# Side-chain changes in a minibinder against kinesin light chain

The target is kinesin light chain from Rotaria sordida, possibly a single domain of it.

Target sequence: MFMGFAYRNQYDTDHALESLEQALWMKKKYASDDVQSIATILEGLAIIYGDKGNYHNALQHALECLIIREKCLPQNHIDIGTNFNLIADCYANIENRNMAVEYHRRALAVFKQIQSIEDPLIDISEKNIHHHRKHIHAWFLHGRKCMHRLKKRLFSS

Starting binder: SEELRKLYKKFKKNLEKFMDEQEERWEKQYESLQDMLDEIEESGGEDEELLKELEKQFKKAAKDQTRALRITELGVDILEIMKKMLQ

Modelled complex:
Amino acid sequence: MFMGFAYRNQYDTDHALESLEQALWMKKKYASDDVQSIATILEGLAIIYGDKGNYHNALQHALECLIIREKCLPQNHIDIGTNFNLIADCYANIENRNMAVEYHRRALAVFKQIQSIEDPLIDISEKNIHHHRKHIHAWFLHGRKCMHRLKKRLFSS
Amino acid sequence: SEELRKLYKKFKKNLEKFMDEQEERWEKQYESLQDMLDEIEESGGEDEELLKELEKQFKKAAKDQTRALRITELGVDILEIMKKMLQ
């Protein structure tokens, strides 16, 4: 899903790969203490390599990203959980099921620790139609609110 | 570099389109879920099969929205890094 919005065709993916590799090299050489930026670029590279079917390089970058994030973020940070899932997806595509399962399990453990709360998934076990209507409405408004906040970040510099 | 600048602009445009597509998708899902609720209400709340389907589809929609928001946030983070590097 992330890959579809960023890169629409093969030639765009190739240009994205070259540019992010150059950005990574420059960051490592001239701003190596900006480890969060480096981690974000590595994650982007892992996704692009995965799109191209180069799962070994995708895994390498995802693992390097995880090393940085584990040093800089709390163990229960959502970015670590999503990093575990990215690694697990890479292993699944390499047909290493044992490692894929292990990293999915680690991702789940992080998410349970953060969001053991009911979270954005709405419990609609009740038969009350009015309750379901309110619940679904709240979900819809939440999504729009979050997206508008992200749009503000995108358009402000 | 000029290459990074071209990538930044294209990535930003694609992210904006993705965000609009997700909001449009959520609007359609919302309408579909409301239509199902209307149908259940017309049955007097006794259509248990439709209620189960509603719960299933809503749970799926909620999961998809969470994932889309996560992807969007990552995309915005990457664009912010690219912008700093272009300065």
């Amino acid at each position: 899903m992330f890959m579809g919005f960023a890169y629409r065709n093969q030639y765009d993916t190739d240009h994205a790969l070259e540019s992010l590799e150059q950005a990574l090299w420059m960051k490592k050489k001239y701003a190596s203490d900006d480890v969060q930026s480096i981690a974000t670029i590595l994650e982007g590279l892992a996704i692009i390599y995965g799109d191209k079917g180069n799962y070994h390089n995708a895994l390498q970058h995802a693992l390097e990203c995880l090393i940085i994030r584990e040093k800089c973020l709390p163990q229960n940070h959502i970015d670590i959980g999503t990093n575990f899932n990215l690694i697990a997806d890479c292993y699944a595509n390499i047909e290493n099921r044992n490692m894929a399962v292990e990293y999915h399990r680690r991702a789940l453990a992080v998410f349970k620790q953060i969001q053991s709360i009911e979270d954005p998934l709405i419990d609609i076990s009740e038969k009350n139609i009015h309750h379901h209507r309110k619940h679904i409405h709240a979900w819809f408004l939440h999504g729009r609110k979050c997206m508008h906040r992200l749009k503000k970040r995108l358009f402000s510099s | 570099s000029e290459e990074l600048r071209k990538l930044y602009k294209k990535f930003k445009k694609n992210l904006e389109k993705f965000m609009d597509e997700q909001e449009e998708r959520w609007e359609k899902q919302y309408e579909s879920l409301q239509d199902m609720l209307d149908e259940i209400e017309e049955s007097g709340g006794e259509d248990e099969e439709l209620l189960k389907e509603l719960e299933k589809q809503f749970k799926k929609a909620a999961k998809d929205q969470t994932r889309a928001l996560r992807i969007t946030e990552l995309g915005v983070d990457i664009l912010e890094i690219m912008k700093k590097m272009l300065q």

Every structure and binding outcome here was predicted by computation, and none was measured.

## The binder's first helix and the two ends of the target chain

The first variant, Glu16→Asp in the binder, was flagged by the prediction as possibly making no difference to affinity. Glu16 had rested against target Leu154 and Phe155. Aspartate, with the same charge on a shorter side chain, kept the Phe155 contact, let go of Leu154 and formed a salt bridge with target Lys151. The new ion pair may simply have offset the lost packing, and the starting binder remained the best design so far.

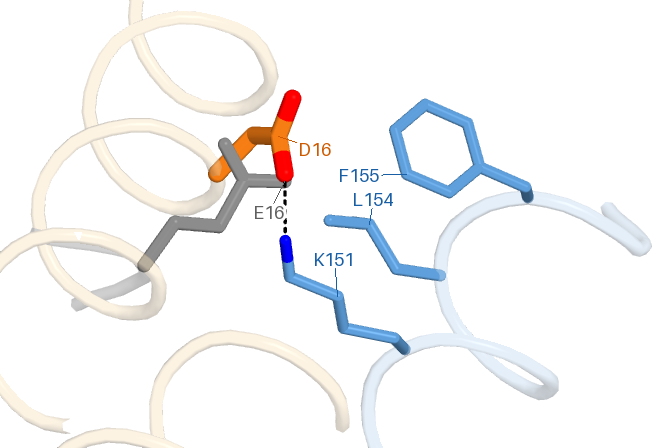
Glu16→Asp beside target Lys151, Leu154 and Phe155, with the old side chain in gray, the new one in orange and the target's residues in blue. Each close-up shows one of several predicted models, with close polar atoms joined by dashes; the text counts only contacts that most of the models share.

When the binder took on Leu4→Tyr and Leu33→Ile, its engagement with the target was predicted to be preserved. Near the start of the first helix, Leu4 had only grazed target Ser19, whereas the larger tyrosine lay against target Gln22. Farther along, isoleucine met target Ile136 as leucine had, a conservative exchange between nonpolar side chains of equal size. Neither change was kept.

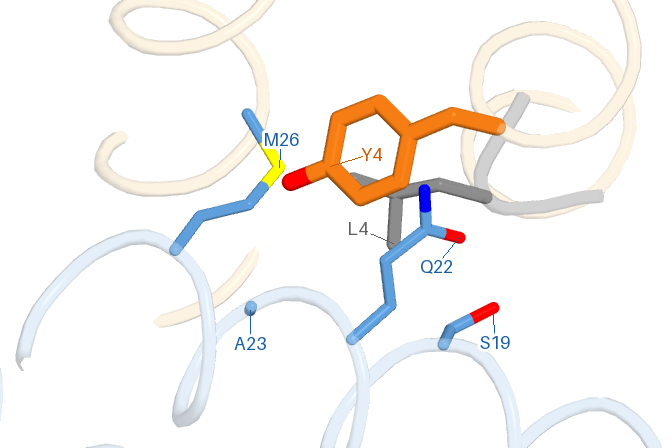
Leu4→Tyr with target Ser19, Gln22, Ala23 and Met26.

With Leu15→Tyr, the binder was expected to bind just as before. Leu15 had bridged target Phe5 and Leu154, from opposite ends of the target chain, while tyrosine touched Phe5 and Ala6. Binder Phe11, Asn14 and Phe18 all lost Phe5, and binder Met19 picked up Leu154. The ring seemed to redistribute the packing without improving it, so leucine stayed.

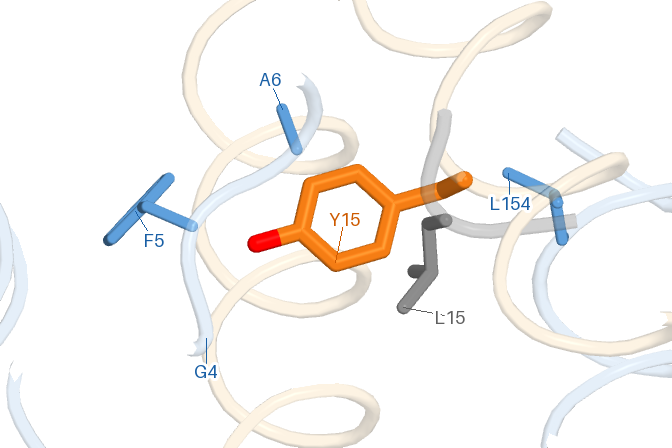
Leu15→Tyr among target Gly4, Phe5, Ala6 and Leu154.

Carrying Phe11→Leu and Met85→Gly, the modelled complex appeared as stable as that of the best design so far. Phe11 had sat against target Phe2, Phe5 and Ala6, and the smaller leucine touched target Ala16 instead. At the end of the second helix, Met85 had reached target Ala23 and Lys27, but glycine made no lasting contact. Neither large side chain seemed essential at this stage, though the changes were not carried forward.

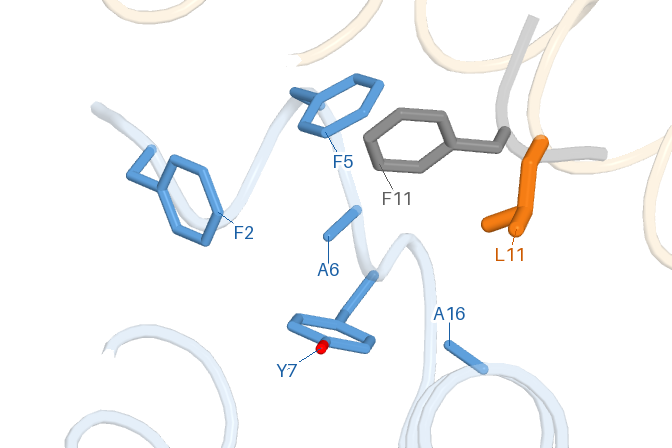
Phe11→Leu with target Phe2, Phe5, Ala6, Tyr7 and Ala16.

## Contacts along both helices

Glu55→Asp, in the binder's second helix, registered in the prediction as possibly neutral for affinity. Glu55 had only brushed target Ile124, Ser125 and His132, and the shorter aspartate held no consistent contact. There was probably little to lose at such a peripheral position, and the change was set aside.

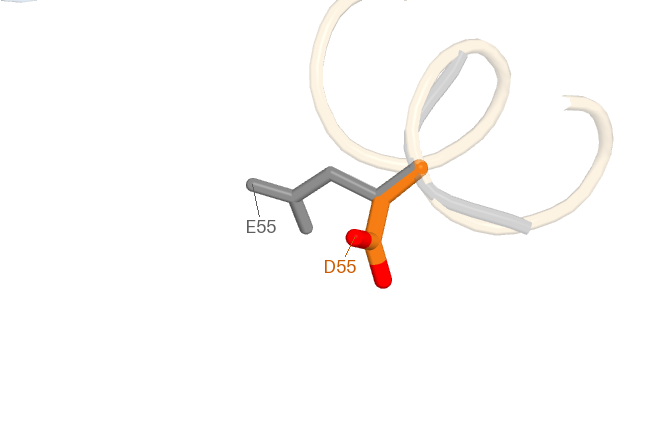
Glu55→Asp, with the old binder laid onto the new pose and no target residue close enough to be drawn.

If the binder took on Leu33→Ile and Ile81→Tyr, the prediction ran, its engagement would likely be impaired. Ile33 again kept the contact with target Ile136. Ile81 had nestled against target Ser37, Thr40 and Ile41, but tyrosine left all three for target Lys27. The binder shifted on the target, and its Lys10 lost a salt bridge with target Asp12.

Because Leu33→Ile had been tolerated in an earlier pair, the tyrosine was the likelier cause, perhaps being too bulky for a site that suited a compact side chain. It was not tested alone, however, and both changes were dropped.

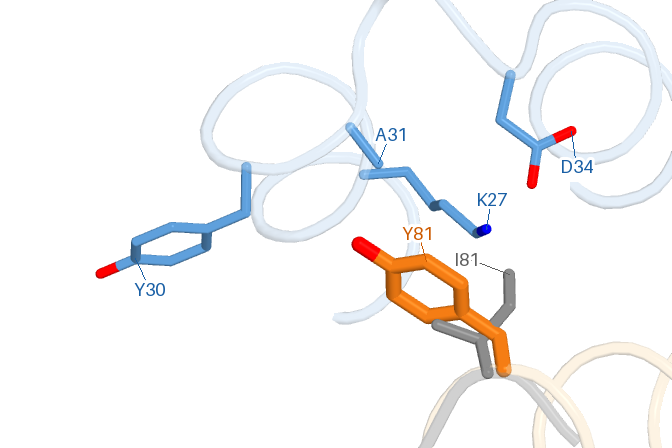
Ile81→Tyr with target Lys27, Tyr30, Ala31 and Asp34, the old binder laid onto the new pose.

With Met85→Lys, the models suggested that the binder might well hold the target as avidly as before. The charged lysine gave up methionine's contacts with target Ala23 and Lys27 and settled on no others. Here too the binder moved and the bridge from its Lys10 to target Asp12 broke, so those events did not always carry a penalty. Methionine was retained.

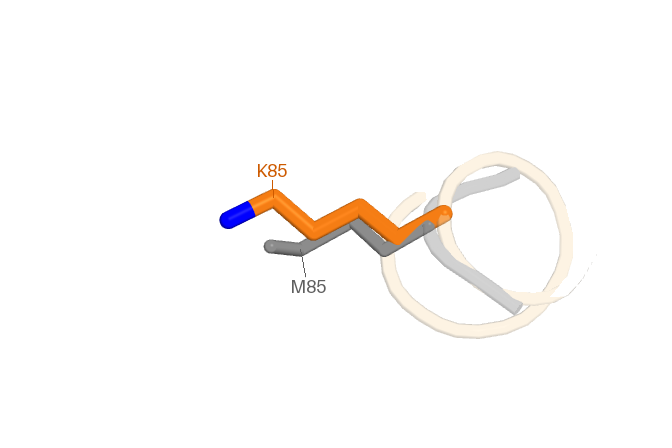
Met85→Lys, with the old binder laid onto the new pose and no target residue near enough to show.

Carrying Glu27→Leu and Glu80→Tyr, the complex looked about as stable in the model as that of the best design so far. Leucine, a natural partner for an aromatic ring, lay against target Phe140 as Glu27 had. Tyr80 gave up the glutamate's salt bridge to target Arg153 and found no replacement. That bridge may have been dispensable because binder Asp77 also paired with Arg153, or the two changes may have cancelled. Neither was adopted.

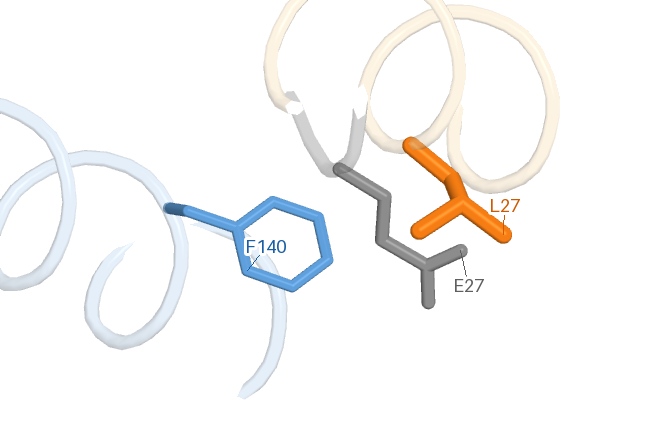
Glu27→Leu next to target Phe140.

The pair Phe18→Tyr and Val76→Ile was flagged as possibly leaving predicted affinity unchanged. Phe18 had touched target Met1 and Phe5, while the more polar tyrosine made no persistent contact. On the second helix, isoleucine's extra carbon extended valine's contact with target Arg153 to Leu150 and Leu154. A gain on one helix could have balanced a loss on the other, and the starting binder still stood.

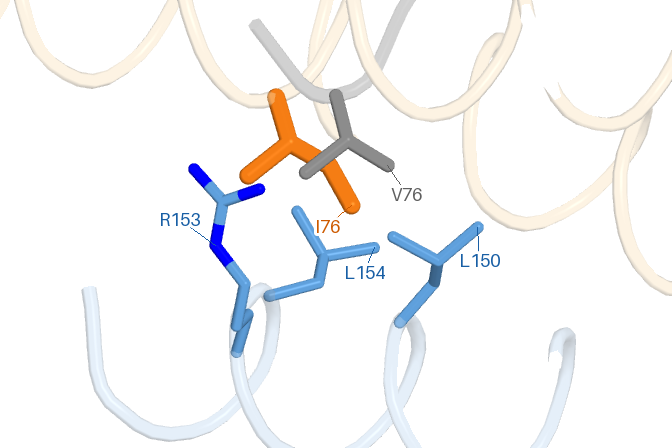
Val76→Ile against target Leu150, Arg153 and Leu154.

## The surface around target His132

When the binder took on Gln22→Ala and Leu51→Trp, its engagement was predicted to be enhanced. Position 22 only skimmed target Met147, whether as glutamine or as alanine. Leu51 had scarcely reached target His132, but tryptophan spread across target Ile124, Lys127, Ile129 and His132. Nearby, binder Leu54 and Phe58 gained contacts with target Ile122 and Pro120, respectively.

A broad indole ring can cover nonpolar side chains and the hydrocarbon stem of a lysine at once, which made Trp51 the more visible explanation. Alanine favors helices and could also have helped, and no variant separated the two. Both were carried forward in what became the best design so far.

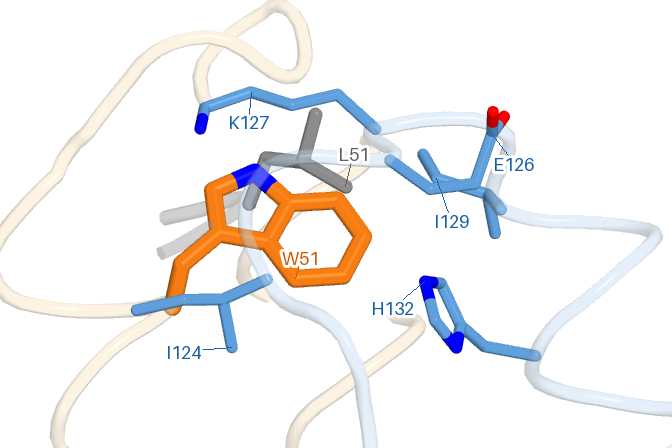
Leu51→Trp with target Ile124, Glu126, Lys127, Ile129 and His132.

## The second helix near target Thr40

With Leu74→Val added, the binder was predicted to bind far more avidly. Leu74 had touched target Glu43, and the smaller valine touched both Glu43 and Ile47. Contacts also appeared at the start of the first helix: binder Leu4 met target Met26, while binder Leu7 met target Glu18 and formed a backbone hydrogen bond with target Ser19.

One reading was that the shorter side chain let the binder settle more closely against the target helix around Gly44, with effects well beyond the changed position. Val74 joined Ala22 and Trp51 in the best design so far.

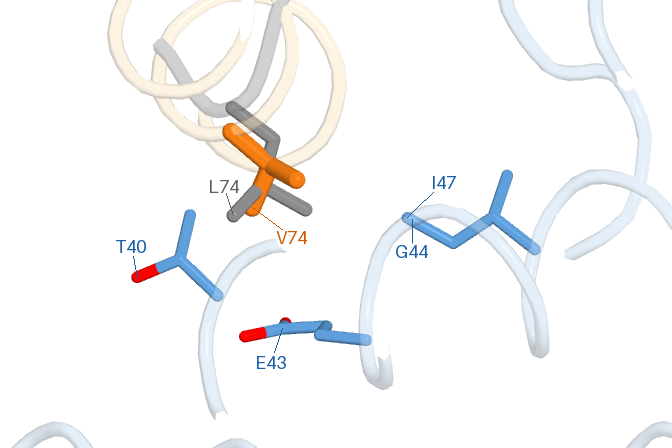
Leu74→Val facing target Thr40, Glu43, Gly44 and Ile47.

Carrying Ile78→Leu, one helical turn farther on, the computed complex appeared far less stable than that of the best design so far. Both side chains touched target Leu20, Thr40 and Ile41, so the local partners did not explain the drop. However, the newly gained contacts of binder Leu4 and Leu7 disappeared. Leucine branches one carbon farther from the backbone than isoleucine, and that difference in shape may have disturbed a close fit. Ile78 stayed.

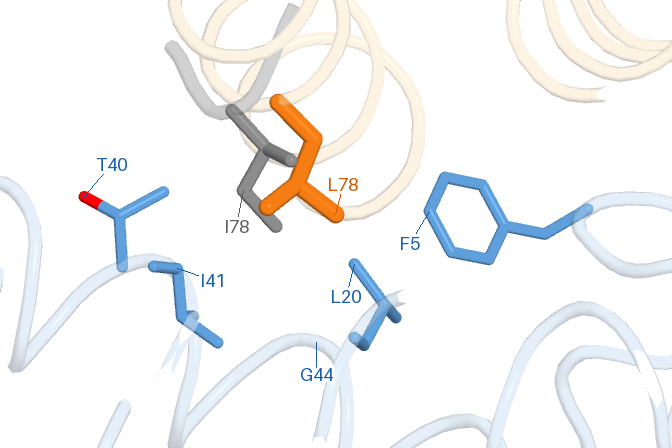
Ile78→Leu among target Phe5, Leu20, Thr40, Ile41 and Gly44.

Met85→Val was flagged for a possible large loss of predicted affinity. Methionine now spanned target Ala23, Met26 and Lys27, and the shorter valine reached only the first two. Again binder Leu4 lost target Met26, and binder Leu7 lost target Glu18 and its hydrogen bond to Ser19.

Glycine and lysine had been tolerated here in the starting binder, so reach alone could not account for the result. Methionine may have become important only in the improved fit, or valine's branching may have suited this helix end poorly. The change was discarded.

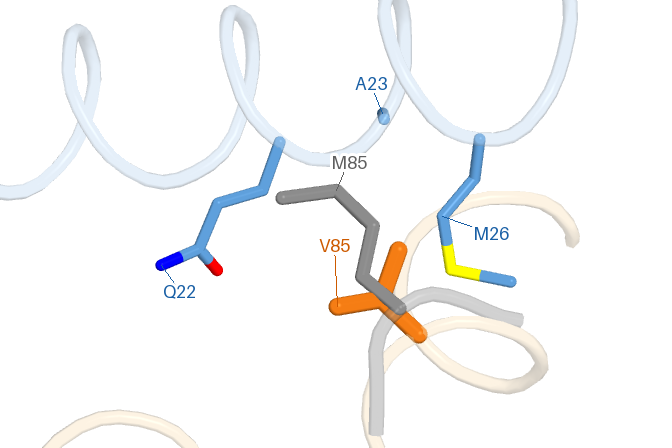
Met85→Val with target Gln22, Ala23 and Met26, the old binder laid onto the new pose.

If the binder took on Asp77→Asn, its modelled engagement would likely be preserved. Aspartate's salt bridge with target Arg153 became a hydrogen bond from the neutral amide, suggesting that a polar partner sufficed. The backbone hydrogen bond between binder Leu7 and target Ser19 also vanished, so its loss alone was unlikely to explain the two preceding drops. Asp77 was kept.

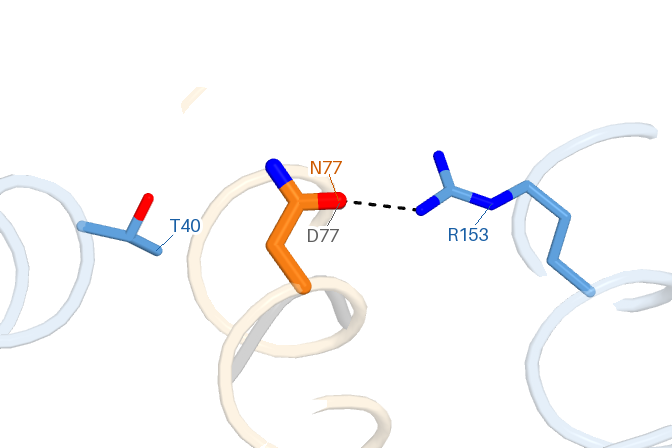
Asp77→Asn with target Thr40 and Arg153.

## The first helix beside target Ile136

With Leu33→Arg, the binder was expected to bind less avidly. Arginine kept leucine's contact with target Ile136 and also reached target Trp139, but binder Trp51 lost target Ile124, and binder Leu15 and Met19 lost target Phe5 and Leu154, respectively. A long, charged side chain probably fitted this nonpolar patch less well than leucine, and the change was not adopted.

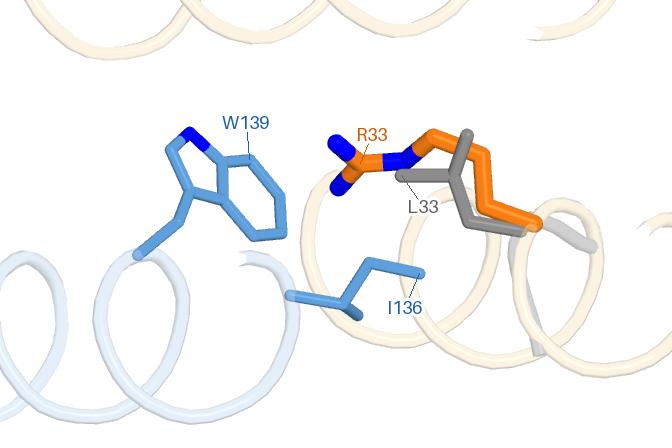
Leu33→Arg beside target Ile136 and Trp139.

## What this target wants from a binder

The best design overall carried Gln22→Ala, Leu51→Trp and Leu74→Val. It was predicted to bind far better than the starting binder, with a confidently modelled interface.

Final binder: SEELRKLYKKFKKNLEKFMDEAEERWEKQYESLQDMLDEIEESGGEDEELWKELEKQFKKAAKDQTRALRITEVGVDILEIMKKMLQ

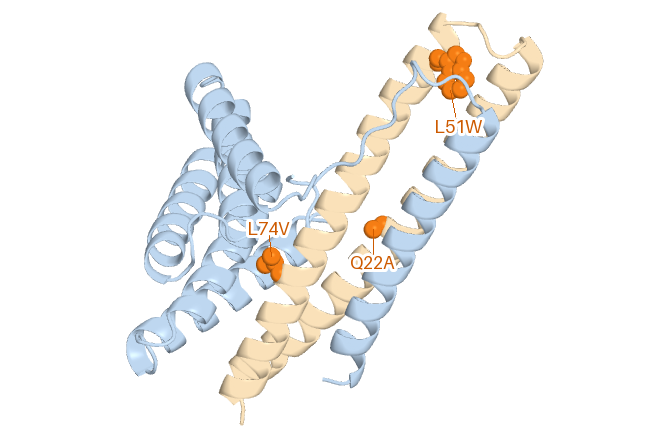
The whole final complex, with the target in pale blue, the binder in pale orange and the side chains that differ from the start as orange spheres.

The predictions favored closely fitted nonpolar side chains along the binder's second helix: a small valine at 74 against target Glu43 and Ile47, isoleucine at 78 against target Leu20, Thr40 and Ile41, and isoleucine at 81 beside target Ser37. In the improved design, they also preferred methionine to valine at 85. At binder position 51 they favored a broad aromatic ring over the target surface from Ile124 to His132, although only in company with Ala22.

Binder Met19, Trp26, Tyr30, Leu33, Phe58 and Leu69 covered the largely nonpolar target face from Ile136 to Leu154, while binder acids paired with target Arg133, Lys151 and Arg153. Most of these positions were never varied, and the charge at 77 or 80 could be removed in the variants tried with little predicted effect.

The predictions argued against leucine at binder position 74 or 78, arginine at 33, valine at 85 and, less certainly, tyrosine at 81. Extra contacts alone did not reliably help, and changes as small as one carbon or a moved branch produced some of the largest computed effects.